Let's begin with a phenylalanine in a loop of our target, where the binder meets both its side chain and its backbone. The target is an endo-1,4-beta-xylanase from an unclassified Streptomyces, and the binder is a 64-residue minibinder.

Here is the target sequence: MGEEYIDEAFRAAHRADPKARLFLNEYGVEEEGERWDALYDLVKRLKERGVPIDGVGLQNHEYAPGDRTDPETFRSHVRDLAELGVQARVSEMDVPIGEDEEDGRQTQADEMAGKLRVCLEEPNCTSFSTWGFTDRYGSTADTKIYPPRTADSLPWDAALRPKLAYERLLEAFDEA

And here is the starting binder: KPFLIFPFEIPLENGKYLSIYIYIDSNNKLRILVYLDDDDDDDDVFVFRIPTDDVREIIINLRR

Structure prediction before any mutation:
Amino acid sequence: MGEEYIDEAFRAAHRADPKARLFLNEYGVEEEGERWDALYDLVKRLKERGVPIDGVGLQNHEYAPGDRTDPETFRSHVRDLAELGVQARVSEMDVPIGEDEEDGRQTQADEMAGKLRVCLEEPNCTSFSTWGFTDRYGSTADTKIYPPRTADSLPWDAALRPKLAYERLLEAFDEA
Amino acid sequence: KPFLIFPFEIPLENGKYLSIYIYIDSNNKLRILVYLDDDDDDDDVFVFRIPTDDVREIIINLRR
């Protein structure tokens, strides 16, 4: 009822580019809970109505240490989407390091590579994208949106040097 | 195998920017795409240009 604008957006996107894969993008759905349940139920209703939805983009912003999430929960959500006949992707991965976060570079690397490994292993996960590449030109570097503590969030640093997270992403990708 | 994608933007003058996509394709090759774009805000639709001819992705964000 109140969600008809979603149907209209997807149908309009499909008319504008019939070959494009259409992804519903959402944040805050990386844990079990009401937001994930609502997203899952929404996608189910869209499919039942014949809306041309091809997949779901799971943003995966972790702008604070409390936002670290279990990769097995991500796997479960990817599998739930597969049961609905839709694809998944990680669409906006970043992992800002807290000012007092011990081992923050290691945590950043583990969070990114852990989610990538799930995406590599699950057949309906079709892409993994970070929210920028280098801290020099990312959204967190232009931080009117992010708190100041988020400047160290991407796989390459502001001096354009690879960080541990980049190395771990390549290792995971090469092993797969 | 999924695409591994590192997109970013380099701001230029007058609301223009370079959109850069560094990615590894399905043949395990490193590819780089560069586009010259304008500052065009689309709050509900974000188009992700996939580096292959066969797949284009359109991202639709829910509004509150």

Every structure and every effect on binding here comes from computational prediction, and none is measured.

That phenylalanine is the target's Phe133. The binder's first strand runs toward it, pairing with the target's backbone from Thr126 to Thr130, while the fifth strand pairs with the target from Arg21 to Asn25. We compare each candidate with the reference, the best design so far, beginning with the starting binder.

The first candidate carries Phe8Gln, in the binder's first strand, and it is predicted to bind better. The phenylalanine lies against the target's Gly132, Phe133, Thr134 and Tyr137. Glutamine keeps those contacts and adds hydrogen bonds to the backbone of Phe133, Thr134 and Tyr137. This loop apparently offers polar partners that an amide can use and a phenyl ring cannot. The candidate becomes the reference.

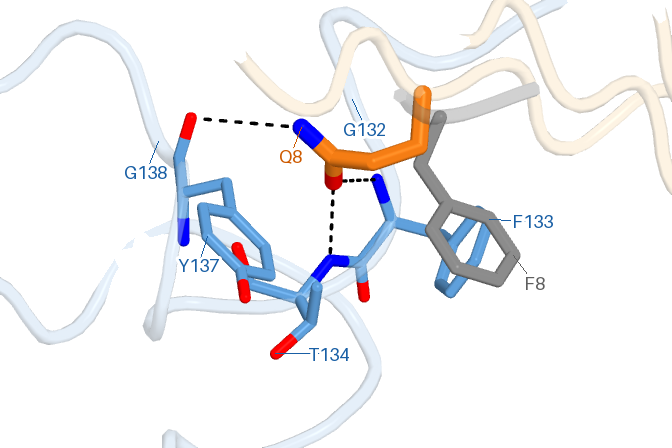
Phe8Gln beside the target's Gly132, Phe133, Thr134 and Tyr137, with the old side chain in gray, the new one in orange and target residues in blue. The close-ups each come from a single predicted structure, whose polar contacts are dashed; some don't hold up in repeat predictions, and the text doesn't count them.

Next comes Lys1Trp, at the binder's N-terminus, and it is predicted to weaken binding sharply. The lysine rests against the target's Leu120, Phe173 and Ala176 and hydrogen-bonds to the backbone of the latter two. With tryptophan, the binder has no reliable placement. A rigid ring may be a poor substitute for a flexible chain with a polar tip.

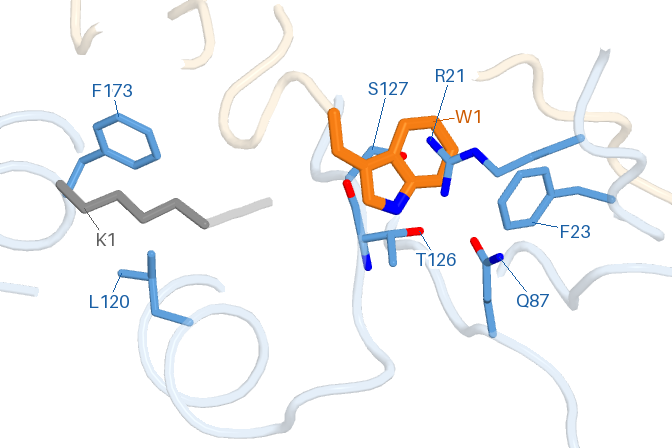
Lys1Trp laid onto the reference pose, near the target's Leu120, Thr126 and Phe173.

Pro2Val and Asn61Thr, in loops near opposite ends of the binder, together make a much poorer predicted binder. Valine keeps the proline's contacts with the target's Cys119, Leu120 and Thr126 and adds Ser127, while threonine preserves the hydrogen bond to Asn25. However, the binder's Lys1 loses its hold on Leu120 and Phe173. Proline's rigidity may help position the terminus, though we cannot separate the two mutations.

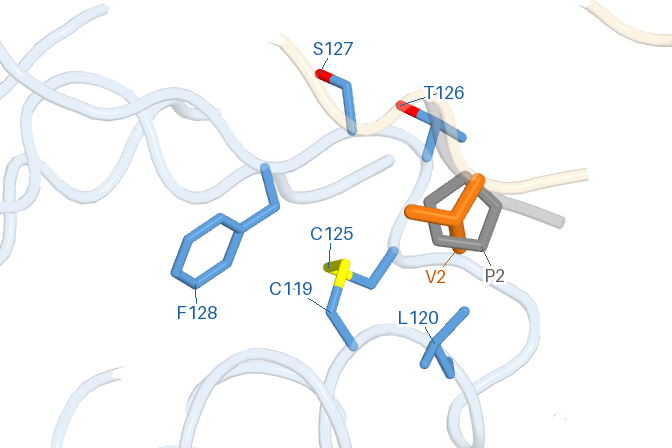
Pro2Val beside the target's Cys119, Leu120, Thr126 and Ser127.

Now take Phe6Leu with Pro11Arg, both in the first strand. This candidate is predicted to bind far worse. In the reference, Phe6 nestles among the target's Thr130, Phe133, Pro155, Tyr166 and Leu169, and Pro11 touches Tyr137. The candidate cannot be placed with confidence. Leucine might underfill that largely hydrophobic pocket, but replacing the proline could also be responsible.

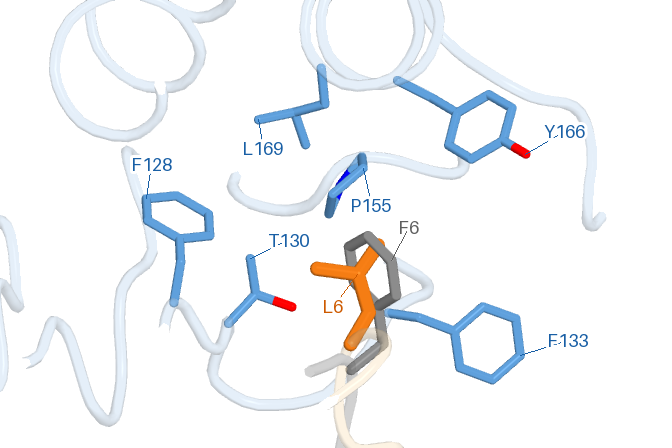
Phe6Leu among the target's Thr130, Phe133, Pro155, Tyr166 and Leu169.

In the same strand, Ile5Met with Phe6Met is also predicted to weaken binding greatly. The binder's Ile5 pairs with the backbone of the target's Phe128 and Thr130 and touches Ser129. With methionines here and in the neighboring pocket, no dependable complex emerges. Plausibly, two flexible chains cannot replace a strand-favoring branched residue and a flat ring.

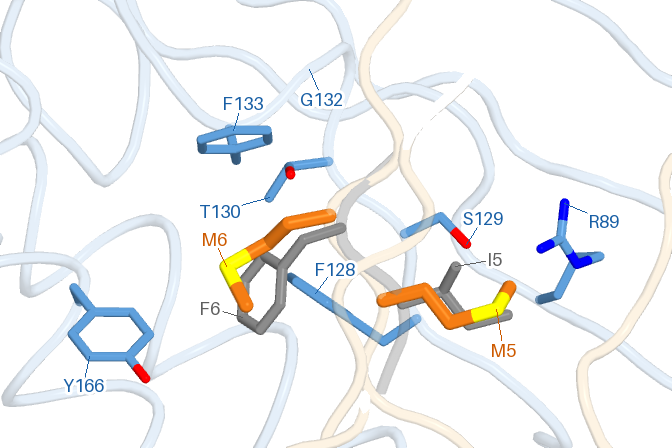
Ile5Met and Phe6Met near the target's Phe128, Ser129, Thr130, Phe133 and Tyr166.

With Arg49His in the fourth strand and Ile60Trp in the fifth, we get a much poorer predicted binder. Histidine gives up the arginine's salt bridge to the target's Asp17. Tryptophan keeps the isoleucine's backbone pairing and its contacts with Ala9 and Phe10, and also reaches Tyr5 and Leu24. Elsewhere, the binder's Glu57 loses a hydrogen bond to the target's Ser127. The extra hydrophobic contact may not repay those polar losses, or the ring may be too bulky.

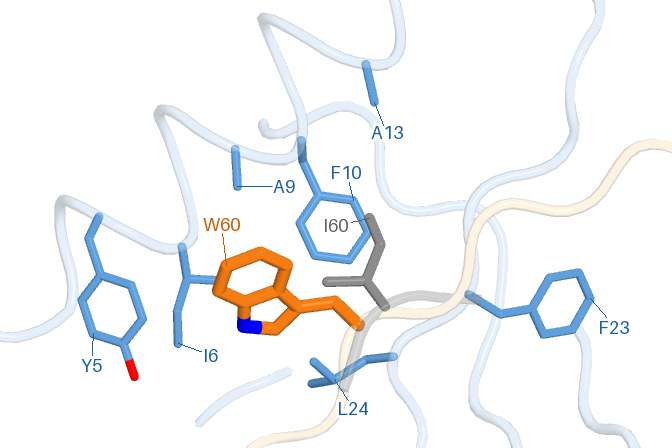
Ile60Trp among the target's Tyr5, Ala9, Phe10 and Leu24.

The next candidate combines Ile5Leu and Ile60Met, and it is predicted to bind far worse. Both isoleucines sit where the binder's strands pair with the target, and without them the binding geometry is uncertain. The replacements are hydrophobic and similar in size, but neither branches at the beta carbon. That branching favors strands, so its loss is a possible cause at either position.

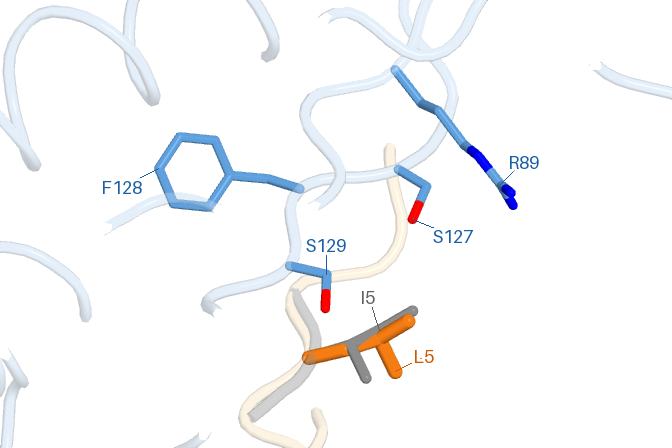
Ile5Leu near the target's Arg89, Ser127, Phe128 and Ser129.

Val55Arg and Arg56Thr, neighbors in the fifth strand, give a better predicted binder. The valine makes no lasting target contact, whereas the new arginine hydrogen-bonds to the target's Thr126 and lies against Arg21, despite their like charges. Threonine gives up a salt bridge to Asp17 but keeps the Ala20 contact and the backbone pairing with Arg21. The binder's Ile22 and Phe48 also gain contacts with the target's Trp156 and Arg89, respectively. Either the new hydrogen bond or threonine's strand preference could help, and both mutations enter the reference.

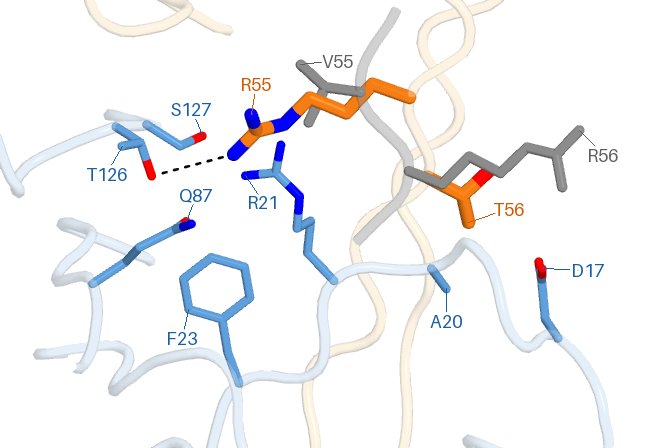
Val55Arg and Arg56Thr near the target's Asp17, Ala20, Arg21 and Thr126.

Now consider Ile10Leu in the first strand with Ile59Val in the fifth. Together they are predicted to weaken binding substantially. Leucine still touches the target's Tyr137, but the shorter valine keeps only Asn25 and no longer reaches Arg89. The binder's Phe48 loses Arg89 too, and its Ile20 loses Phe133. Looser packing may outweigh a new salt bridge between the binder's Glu57 and the target's Arg21.

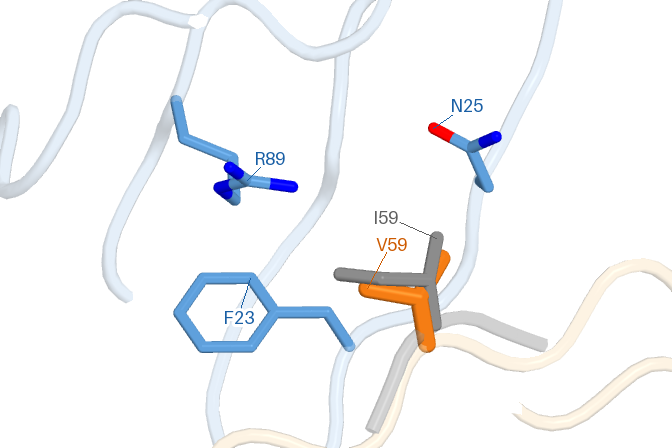
Ile59Val beside the target's Phe23, Asn25 and Arg89.

Pro11Leu in the first strand and Asp54Ser in the fifth yield a candidate predicted to bind much worse. By now the proline only grazes the target's Tyr137, and the aspartate has no persistent partner on the target. Yet the candidate has no trustworthy placement. The contacts don't explain this, and the binder's own fold may be involved.

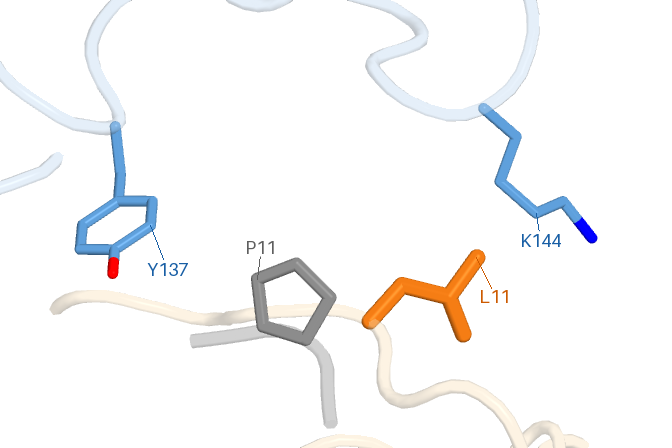
Pro11Leu near the target's Tyr137 and Lys144.

Back near the N-terminus, Lys1Met with Leu4Gly makes a far poorer predicted binder. Methionine lacks the lysine's hydrogen-bonding tip. Glycine removes a first-strand side chain that fits against the target's Leu116, Phe128 and Phe173, and it makes the backbone more flexible. Either change could explain why no convincing arrangement is found.

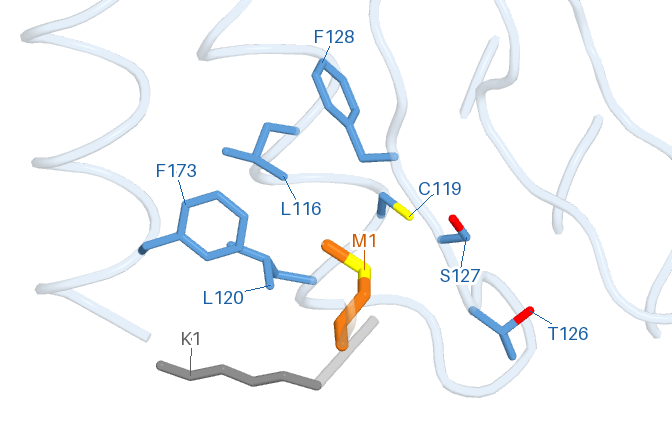
Lys1Met near the target's Leu116, Leu120, Phe128 and Phe173.

Ile50Glu, alone in the fourth strand, is predicted to bind worse. Neither side chain makes sustained contact with the target, so the effect is probably indirect. The binder's Ile22, Phe48 and Arg55 lose their respective contacts with the target's Trp156, Arg89 and Thr126. A charge in this hydrophobic position may unsettle the sheet that presents them.

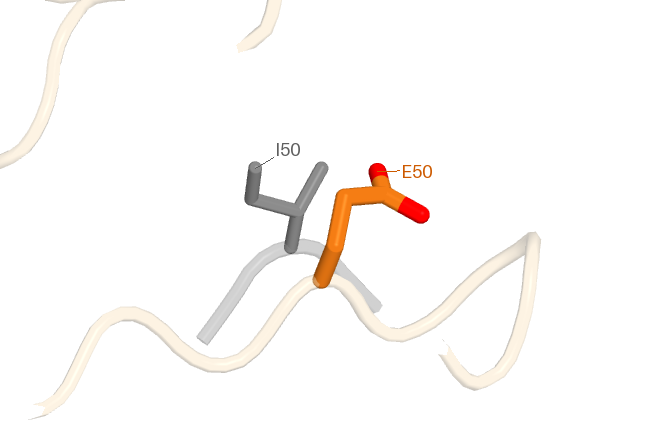
Ile50Glu, with no target residue close enough to be drawn.

Next we have Glu57Tyr and Ile60Ala, both in the fifth strand, and they are predicted to weaken binding severely. The glutamate touches the target's Phe23, forms a salt bridge with Arg89 and hydrogen-bonds to Ser127. Tyrosine instead meets Asp17, Ala20 and Leu22 and pairs with the backbone of Arg21 and Phe23. Alanine loses the isoleucine's backbone pairing and its contacts with Ala9 and Phe10, merely brushing Leu24 and Asn25. This suggests that the strand has slipped out of register.

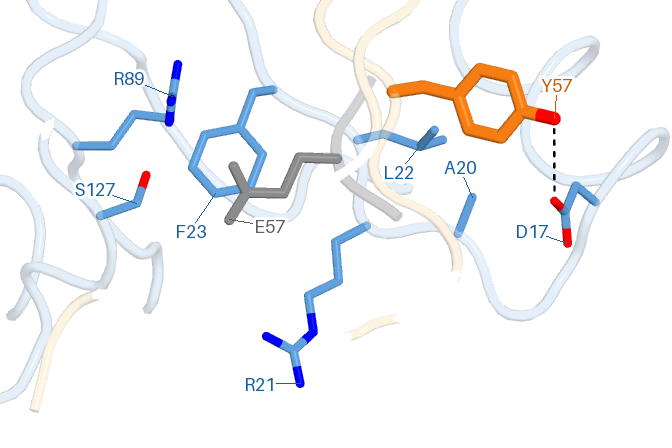
Glu57Tyr among the target's Asp17, Ala20, Arg21, Phe23 and Arg89.

Phe3Trp in the first strand, with Phe48Ile in the fourth, is predicted to strengthen binding. Tryptophan keeps the backbone pairing with the target's Thr126 and Phe128 and adds contacts with Arg21 and Ser127. Isoleucine only skims Arg89, which the phenylalanine lay against, and the binder's Ile5 trades a backbone hydrogen bond with the target's Thr130 for one with Ser129. A broad indole against an arginine is a plausible source of the gain, but neither mutation is tried alone. Both pass into the reference.

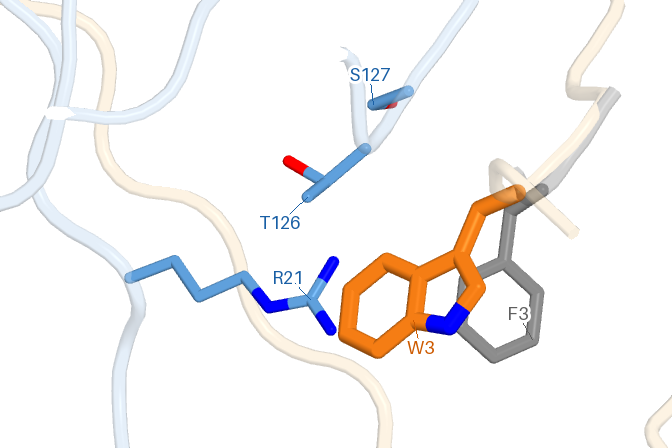
Phe3Trp beside the target's Arg21, Thr126 and Ser127.

Glu57Asp, by itself in the fifth strand, gives a much poorer predicted binder. Aspartate still touches the target's Phe23 but loses both the salt bridge to Arg89 and the hydrogen bond to Ser127. The binder's Trp3 also loses the target's Arg21. The charge is unchanged and the chain is one carbon shorter, so reach appears to matter.

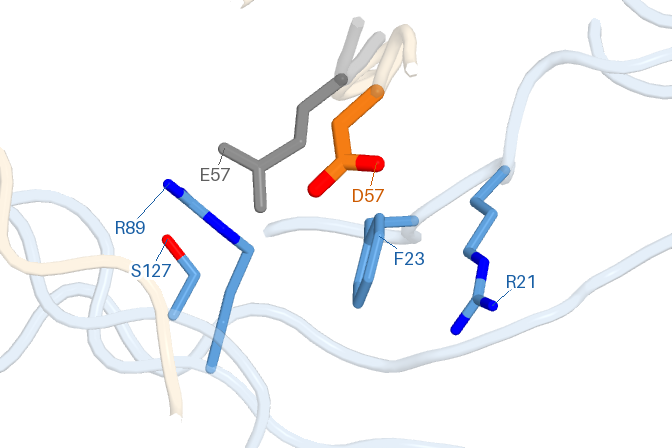
Glu57Asp near the target's Arg21, Phe23, Arg89 and Ser127.

Pro2Val returns with Ser26Arg, both in binder loops, and the candidate is predicted to bind far worse. Valine keeps the proline's target contacts, and neither residue at position 26 engages the target consistently. But the binder's Lys1 loses the target's Ala176, and its Trp3 loses Arg21. Both candidates with Pro2Val loosen the contacts of Lys1, which casts suspicion on that mutation without isolating it.

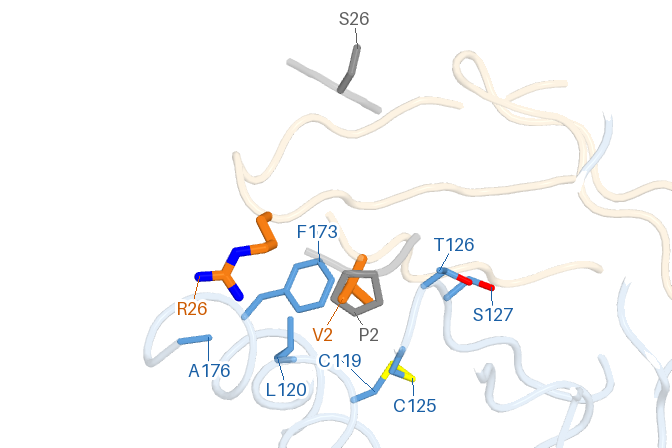
Pro2Val and Ser26Arg, with the target's Cys119, Leu120, Thr126, Phe173 and Ala176.

The best design overall therefore carries Phe3Trp, Phe8Gln, Phe48Ile, Val55Arg and Arg56Thr. It is predicted to bind far better than the starting binder, with a confidently modelled interface.

Its sequence is: KPWLIFPQEIPLENGKYLSIYIYIDSNNKLRILVYLDDDDDDDDVFVIRIPTDDRTEIIINLRR

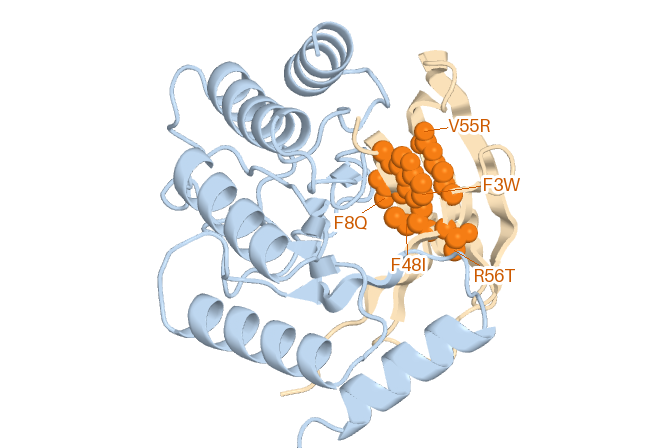
The whole final complex, with the target in pale blue, the binder in pale orange and the side chains that differ from the start as orange spheres.

So what does this target want? The predictions favor two binder strands paired with its backbone, one along Thr126 to Phe133 and the other along Arg21 to Asn25. Two side-chain preferences are especially clear: glutamine at binder position 8, to hydrogen-bond to the loop around the target's Phe133, and glutamate at 57, long enough to reach the target's Arg89 and Ser127.

On evidence mostly from paired mutations, they also favor lysine and proline at binder positions 1 and 2, tryptophan at 3, leucine at 4, phenylalanine in the pocket at 6, and isoleucines at 5, 59 and 60. Arginine at 55 with threonine at 56 suits the fifth strand, and arginine at 49 supplies a partner for the target's Asp17.

The predictions argue against a bulky ring at binder position 1, a shorter acid at 57 and a negative charge at 50, and more tentatively against replacing Pro11. Even conservative-looking swaps deserve caution in the paired strands, where shape and reach seem to count as much as hydrophobicity or charge.